# Designing a minibinder for a YbaK-like protein

The target is a Fusibacter protein, or one domain of it, resembling the YbaK aminoacyl-tRNA editing enzymes. Its site spans helices, strands and loops, mixing hydrophobic and charged side chains with exposed backbone.

Target sequence: MQYVYDVLDALHIQYKVYQHPPVYTVDDVDKLSLEFEGKGCKNLFLKDNNGKKHFLIVVEDHKRVDLNQLSKDHELGRIGFASENRLMKYLGLLPGAVSPFGIINDTSGEVIVIVDKDLLSENLLTFHPNINTATVELKTSDFVKFLESRKNTVYYWTL

Starting binder, 75 residues: EIDGERFSMRTVEDDGELVSYITFEDREGIEQVAMMKELDDGRVRLMTADPEYPDGFAEFASRAELIAWINERAR

Here is the predicted structure of the unmutated complex.
Amino acid sequence: MQYVYDVLDALHIQYKVYQHPPVYTVDDVDKLSLEFEGKGCKNLFLKDNNGKKHFLIVVEDHKRVDLNQLSKDHELGRIGFASENRLMKYLGLLPGAVSPFGIINDTSGEVIVIVDKDLLSENLLTFHPNINTATVELKTSDFVKFLESRKNTVYYWTL
Amino acid sequence: EIDGERFSMRTVEDDGELVSYITFEDREGIEQVAMMKELDDGRVRLMTADPEYPDGFAEFASRAELIAWINERAR
Repeated sequence: MQYVYDVLDALHIQYKVYQHPPVYTVDDVDKLSLEFEGKGCKNLFLKDNNGKKHFLIVVEDHKRVDLNQLSKDHELGRIGFASENRLMKYLGLLPGAVSPFGIINDTSGEVIVIVDKDLLSENLLTFHPNINTATVELKTSDFVKFLESRKNTVYYWTL
Repeated sequence: EIDGERFSMRTVEDDGELVSYITFEDREGIEQVAMMKELDDGRVRLMTADPEYPDGFAEFASRAELIAWINERAR
């Protein structure tokens, strides 16, 4: 949706957009990411056991995440994936297009964003602009600027 | 599967949506958590942290294909 670009433009964030066919696997991404300079990111939408808290995890796409360890380290309780209905409700996204830009749709800031601290050492990052046929590349510092512009709680944790 | 459980599955209703939570021990001994939804036509959607799927999402033609995928990764 063009709304992502409008938000970035209003923040005076520079970005590049790449159009491509839908991607599904890491092999698909690797073939395309020969064209990208930025680090590819994986975005996981999770909830706590009773569905009262929701988390958006942002990590580099090849990293294996230990969700149980994450929960233990930060006392989150049992966490698991949120359903497709919850993804639409809280972020306005379809499966396969999960993106931190989905928090634009979370106007009350209910989703807690957890960014892998290791990403802060990357110069450029890439994300879907809420659709899986495009990829946005921007400076890591501008990604942080975007996150801090929203109402959402943001943590930078080691994942 | 036939020779024993390499994963567990618990189906629940969450806000009117029927979903199945899957856990298995991967080859490194780490418990992996995923969530499955079976579609009316027999296709299966999976939410996963597995690095093979950078968007955290996979689709399989059938439950059998998902089980094969799990068995390749389970200890």

All structures and binding outcomes here are computed, not measured. Every replacement is made in the binder, on the best design so far.

## D14T and P51W

Q: Binder Asp14 forms a salt bridge with target Arg86, and Pro51 rests against target His62 and Arg64. Do D14T and P51W improve the fit?

A: No, predicted binding worsens greatly, and the design cannot be placed reliably. The lost charge pair or the bulky tryptophan could be responsible.

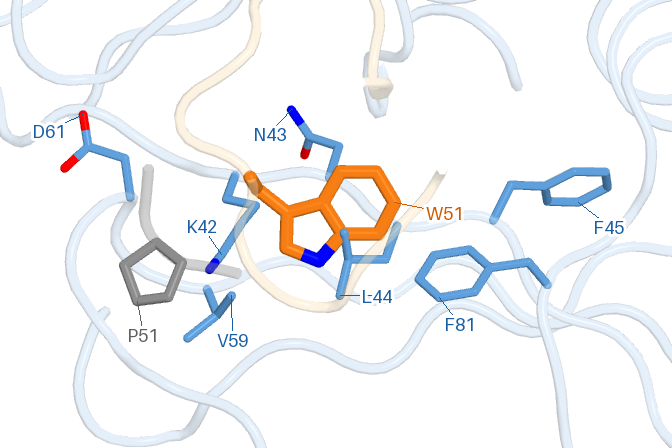
P51W overlaid on the earlier pose near target Lys42, Leu44 and Phe81, with the old side chain gray, the new orange and the target blue. Only one of the repeated predictions is pictured each time, with dashes for its possible hydrogen bonds; a bond that most other predictions lack is treated as absent in the text.

## V33I and D55N

Q: Binder Val33 grazes target Asn68 and Phe81, while Asp55 touches target Gly96 and hydrogen-bonds to His128. Are V33I and D55N a gain or a loss?

A: A predicted gain, and both carry forward. Ile33 reaches target Leu67. Asn55 keeps the old contacts and adds hydrogen bonds to target Asn132 and the backbone of Val23 and Gly96, probably because an amide can donate where aspartate only accepts. Either replacement may supply the benefit.

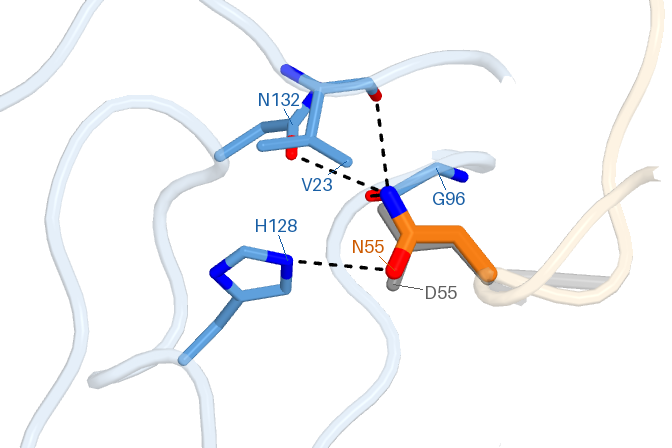
D55N with target Val23, Gly96, His128 and Asn132.

## Y53W and F57P

Q: Binder Tyr53 now only brushes target Tyr24, Thr25 and Lys42, and Phe57 lies against target Pro95 and Gly96. How does the design bind with Y53W and F57P?

A: Far more weakly in the model, with no dependable placement. Proline removes an aromatic face and may disrupt its strand, though tryptophan could also interfere.

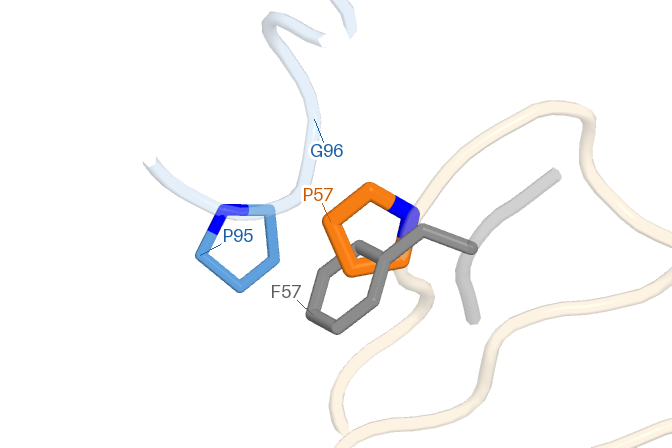
F57P with target Pro95 and Gly96.

## E31K and R45H

Q: Binder Glu31 hydrogen-bonds to target Asn68, and Arg45 forms a salt bridge with target Glu84. Do E31K and R45H improve complementarity?

A: No, predicted binding is about unchanged, so neither is kept. Lys31 hardly reaches Asn68, while His45 touches and hydrogen-bonds to Glu84. The original salt bridge seems dispensable.

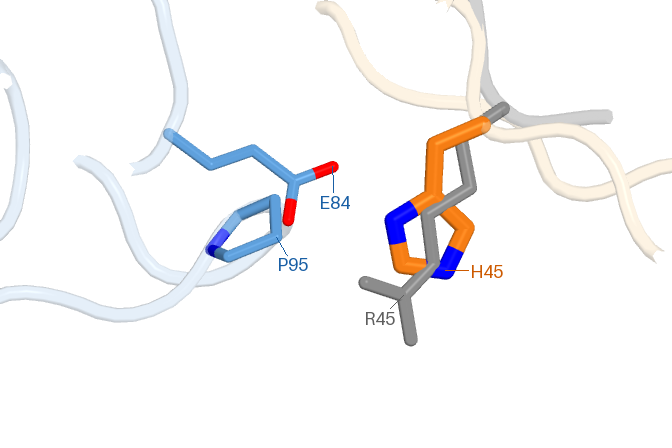
R45H with target Glu84 and Pro95.

## E17P and F57E

Q: Binder Glu17 hydrogen-bonds to target Ser83 and Asn85, and Phe57 covers target Pro95 and Gly96. Do E17P and F57E amount to a gain or a loss?

A: A large predicted loss, leaving the binding mode uncertain. Proline cannot make those side-chain bonds, and glutamate probably suits the nonpolar patch poorly.

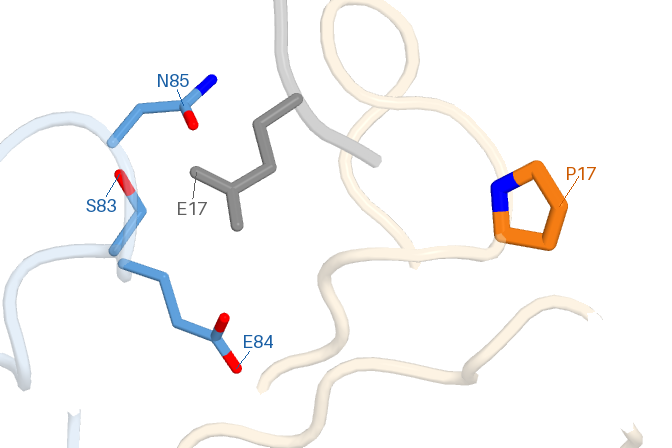
E17P overlaid on the earlier pose, with target Ser83, Glu84 and Asn85.

## I30N and I33R

Q: Binder Ile30 touches target Asp66, and Ile33 touches target Leu67. How does a design with I30N and I33R compare?

A: It is predicted to bind more weakly. Asn30 makes no lasting contact. Arg33 still touches Leu67 and hydrogen-bonds to target Asn68 and the Ile79 backbone, but lies close to target Arg78. Repulsion and lost packing may outweigh the new bonds.

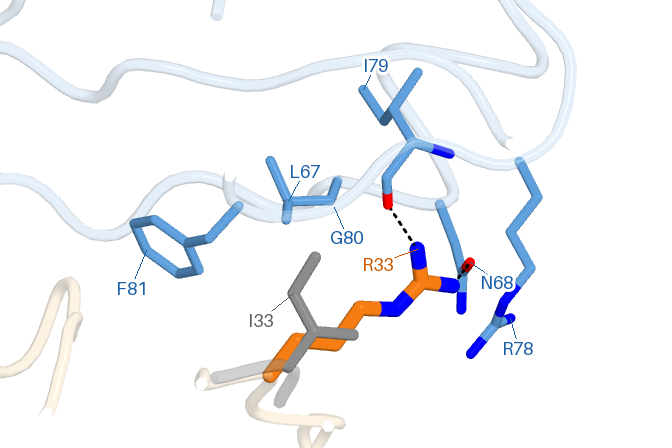
I33R with target Leu67, Asn68, Arg78 and Ile79.

## M35D and F57L

Q: Binder Met35 lies across target Phe81, Ala82 and Ser83, and Phe57 meets target Pro95 and Gly96. Do M35D and F57L improve the interface?

A: No, computed binding worsens sharply. Leu57 retains its partners, but Asp35 only skims its own, and binder Met47 loses target Pro95. A short, charged side chain probably covers Phe81 poorly, although leucine may share the blame.

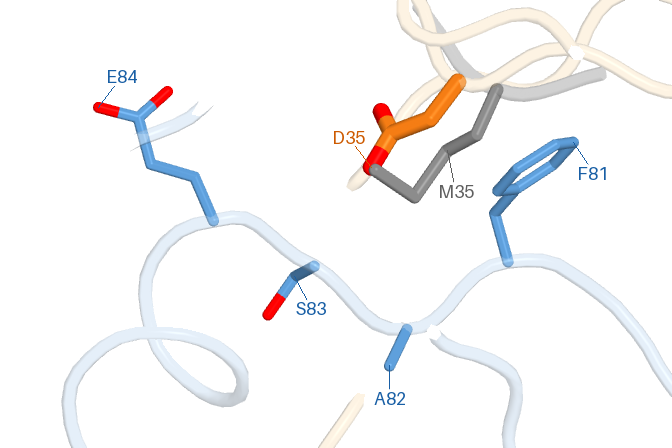
M35D with target Phe81, Ala82 and Ser83.

## E17S and M47L

Q: Binder Glu17 bonds to target Ser83 and Asn85, while Met47 spans target Phe81 and Pro95. Are E17S and M47L a gain or a loss?

A: A predicted loss. Ser17 scarcely reaches Asn85, and Leu47 keeps only Phe81. Both may be too short, despite a new backbone bond from binder Asp15 to Asn85.

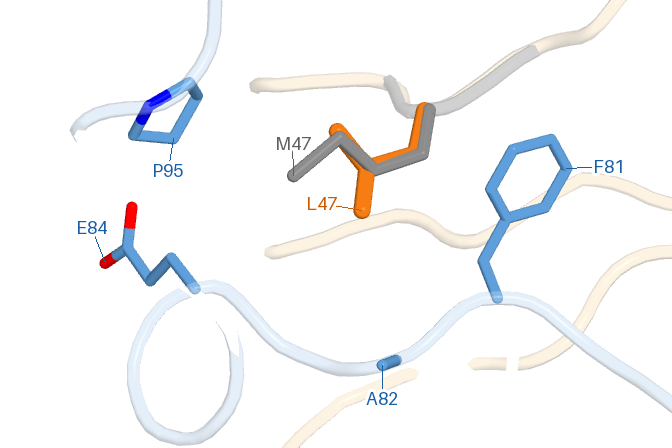
M47L with target Phe81 and Pro95.

## E31Y and T48L

Q: Binder Glu31 hydrogen-bonds to target Asn68, and Thr48 grazes target Leu44 and Phe81. How does the design bind with E31Y and T48L?

A: Much more weakly, by prediction. Tyr31 leans on Asn68, while Leu48 gains no firm contact. Binder Ile30 and Ile33 lose their packing and Ala49 its backbone bond to target Lys42, suggesting that the added bulk shifts the binder.

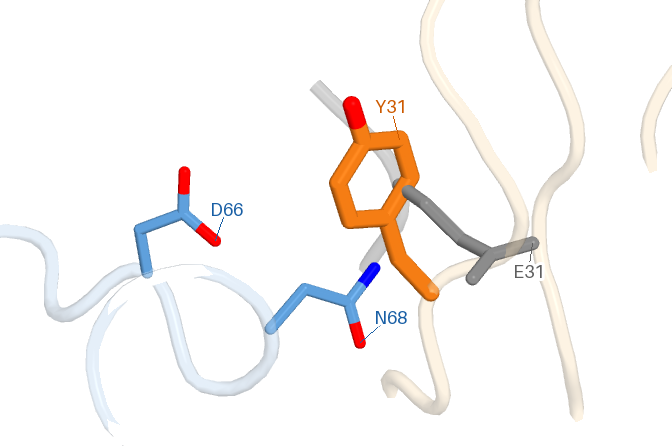
E31Y with target Asp66 and Asn68.

## E52R and F57M

Q: Binder Glu52 makes a backbone-to-backbone hydrogen bond with target Val26, and Phe57 sits on target Pro95 and Gly96. Do E52R and F57M improve the fit?

A: No, predicted binding worsens greatly. Both positions keep their contacts, so these do not explain the drop. Elsewhere, binder Ile30, Glu31 and Ile33 lose their original interactions, perhaps reflecting a shifted pose.

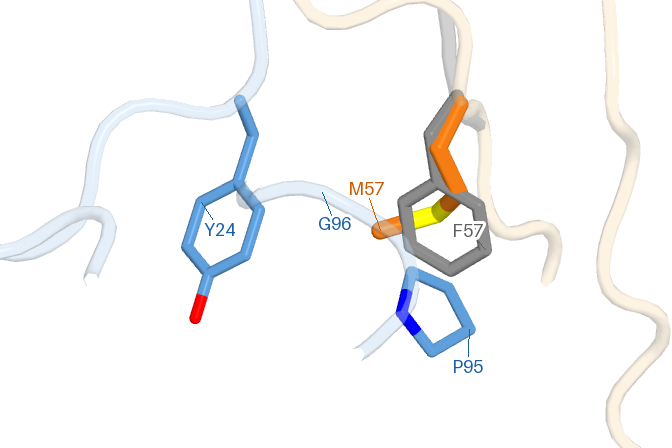
F57M with target Tyr24, Pro95 and Gly96.

## T48Y and N55T

Q: Binder Thr48 brushes target Leu44 and Phe81, while Asn55 bonds to target Val23, Gly96, His128 and Asn132. Would T48Y and N55T be a gain or a loss?

A: A large computed loss. Tyr48 adds no firm contact, and Thr55 loses the hydrogen bonds. Threonine probably lacks the necessary reach, though tyrosine may also fit badly.

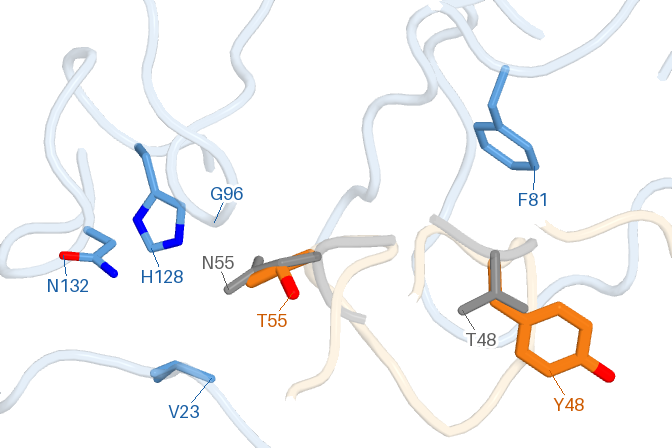
N55T and T48Y with target Val23, Phe81, Gly96, His128 and Asn132.

## Q32H and M35A

Q: Binder Gln32 grazes target Arg64 and Val65, and Met35 covers target Phe81, Ala82 and Ser83. How does a design with Q32H and M35A compare?

A: It is expected to bind far more weakly. His32 stays peripheral, Ala35 hardly reaches Phe81, and binder Met47 again loses target Pro95. As with M35D, shortening position 35 is the likelier cause, though it is not isolated.

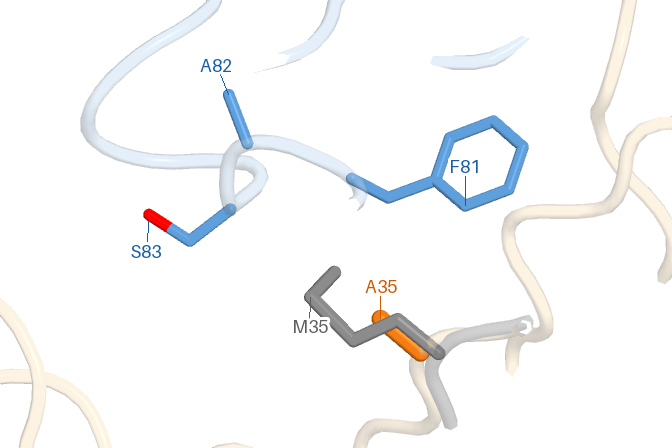
M35A with target Phe81, Ala82 and Ser83.

## K37R and R45H

Q: Binder Lys37 and Arg45 both form salt bridges with target Glu84. Do K37R and R45H improve complementarity?

A: No, modelled binding is about the same, and neither is kept. Arg37 preserves its bridge, and His45 again touches and hydrogen-bonds to Glu84, which seems to accept several kinds of donor.

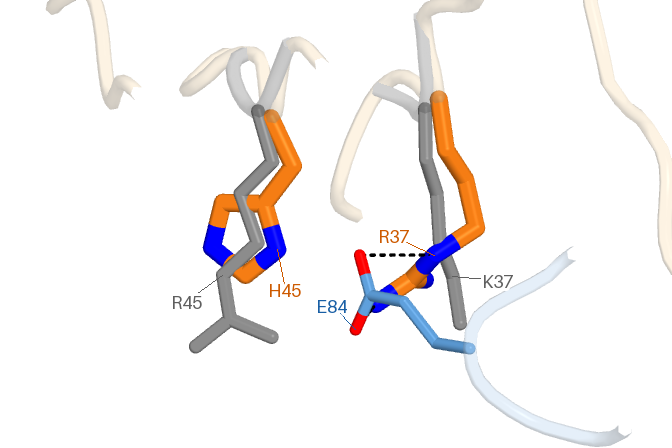
R45H and K37R with target Glu84.

## E31D and A49L

Q: Binder Glu31 bonds to target Asn68, and the Ala49 backbone bonds to target Lys42. Are E31D and A49L a gain or a loss?

A: A predicted loss. Asp31 has no stable partner. Leu49 keeps the backbone bond and reaches target Leu44, Leu67 and Phe81, but binder Ile30 loses target Asp66 and Pro54 loses target Val29. The extra bulk may displace other contacts.

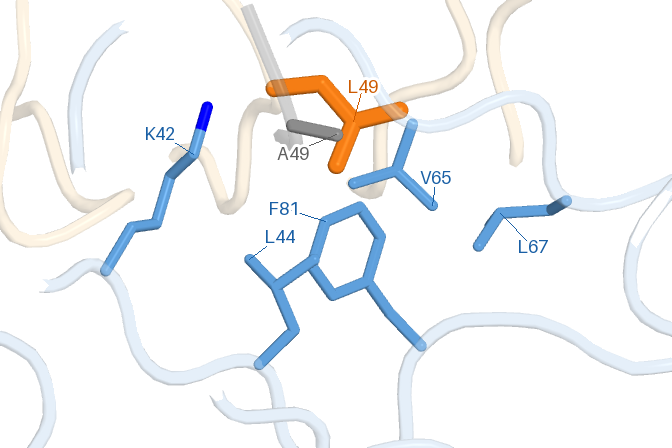
A49L with target Lys42, Leu44, Leu67 and Phe81.

## R45H and M47F

Q: Binder Arg45 pairs with target Glu84, and Met47 spans target Phe81 and Pro95. How does the design bind with R45H and M47F?

A: More tightly in the model, and both carry forward. His45 hydrogen-bonds to Glu84, Phe47 contacts Phe81, Glu84 and Pro95, and binder Glu17 gains a bond to the Glu84 backbone. Since both earlier R45H designs come out level, the broad aromatic ring probably drives the gain, though M47F is never tested alone.

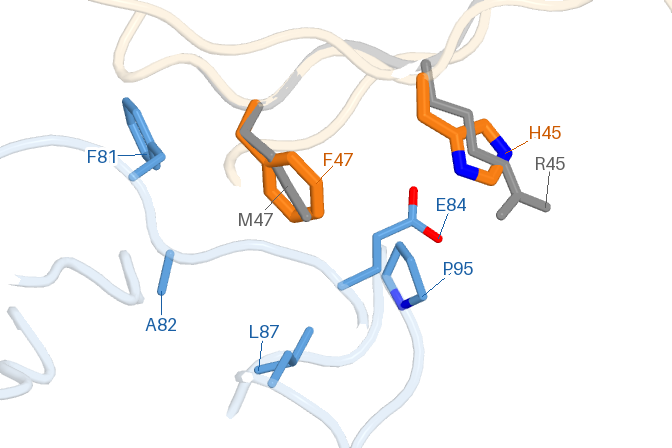
M47F and R45H with target Phe81, Glu84, Leu87 and Pro95.

## E13V and M35L

Q: Binder Glu13 has no lasting target contact, while Met35 covers target Phe81, Ala82 and Ser83. Do E13V and M35L improve the interface?

A: No, predicted binding is essentially unchanged, so neither is kept. Val13 also stays clear, and Leu35 holds Phe81 and Ser83. Leucine appears large enough to stand in for methionine.

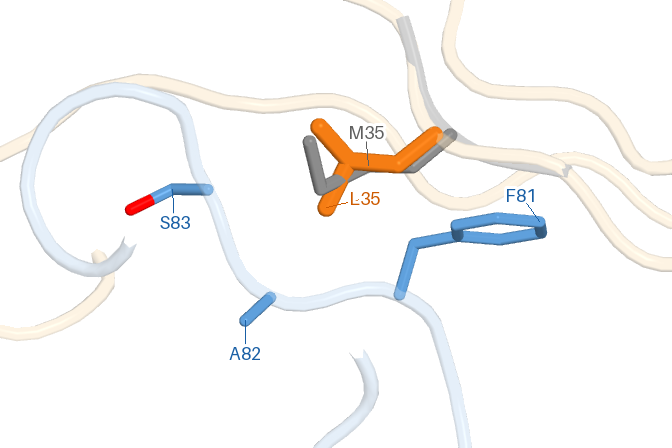
M35L with target Phe81, Ala82 and Ser83.

## M35L and K37R

Q: Binder Met35 lies along target Phe81 to Ser83, and Lys37 now only brushes target Glu84. Are M35L and K37R a gain or a loss?

A: Seemingly neither in the model, and both are dropped. Leu35 keeps only Phe81, while Arg37 forms a salt bridge with Glu84. Binder Phe47 picks up Ser83 as Glu17 loses some contacts, so small changes may cancel.

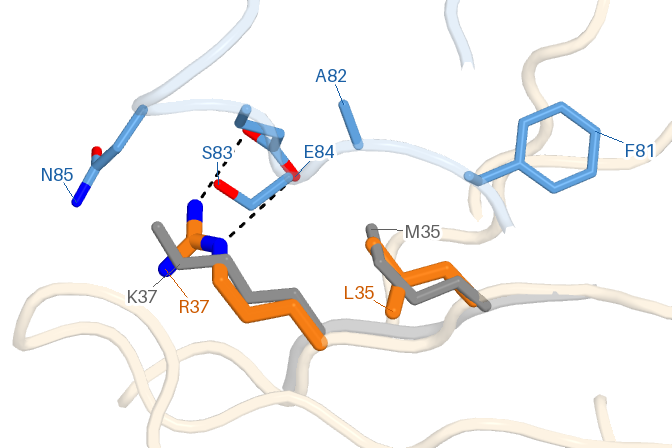
M35L and K37R with target Phe81, Ser83 and Glu84.

## E25I and M35L

Q: Binder Glu25 has no steady partner on the target, and Met35 covers target Phe81 to Ser83. How does a design with E25I and M35L compare?

A: It is predicted to bind about as well as the best design so far, which stays. Ile25 makes no lasting contact, and Leu35 touches Phe81 and Ser83, again suggesting that either sizeable hydrophobic residue serves.

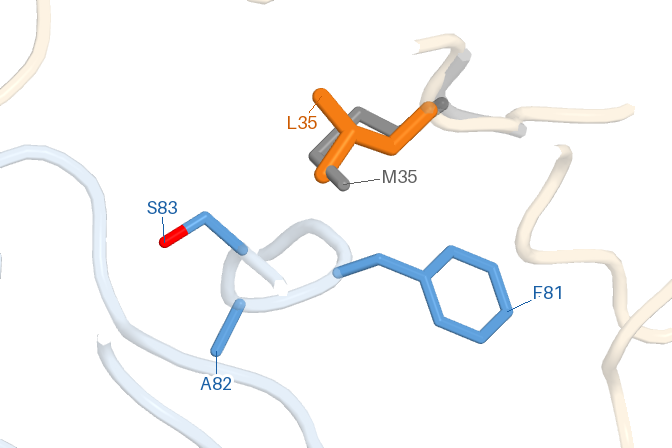
M35L beside target Phe81, Ala82 and Ser83.

## E13V and K37R

Q: Binder Glu13 sits clear of the target, and Lys37 grazes target Glu84. Do E13V and K37R improve the fit?

A: No, computed binding is about unchanged, and neither is kept. Val13 gains nothing, while Arg37 pairs with Glu84 and binder Glu17 loses its bond to that residue's backbone. The salt bridge may be too exposed to add much.

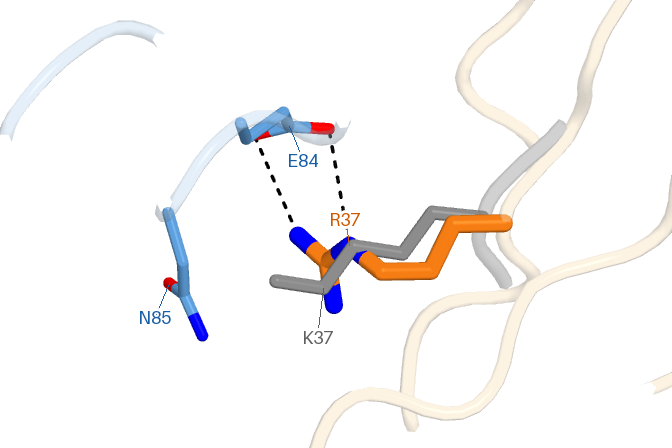
K37R with target Glu84 and Asn85.

## The final design

The best design overall carries V33I, D55N, R45H and M47F. It is predicted to bind far better than the starting binder, with a confidently modelled interface.

Final sequence: EIDGERFSMRTVEDDGELVSYITFEDREGIEQIAMMKELDDGRVHLFTADPEYPNGFAEFASRAELIAWINERAR

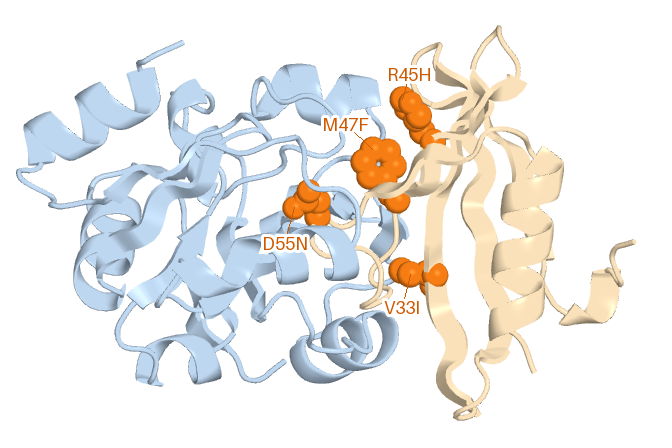
The final complex, with the target pale blue, the binder pale orange and the changed side chains as orange spheres.

## What this target wants from a binder

The predictions favor broad hydrophobic cover of target Phe81 and Pro95: methionine or leucine at binder position 35, and phenylalanine at 47 and 57. Isoleucines at binder positions 30 and 33 extend the packing to target Asp66 and Leu67.

They also favor binder Asn55, whose amide bonds to target His128 and the backbone of Val23 and Gly96, and binder Glu17, which reaches target Ser83 and Asn85. Binder Asp14 and Asp26 keep salt bridges with target Arg86 and Arg64, while the loop holding binder Ala49 and Glu52 makes backbone bonds to target Lys42 and Val26. Histidine or arginine at binder position 45 suits target Glu84, and arginine at 37 adds no clear benefit.

On the binder, the predictions argue against short residues at 35, threonine at 55, arginine at 33, extra bulk at 48, 49 or 51, prolines in the contacting strands, and replacing Phe57. Because replacements come in pairs, each of these warnings is an inference.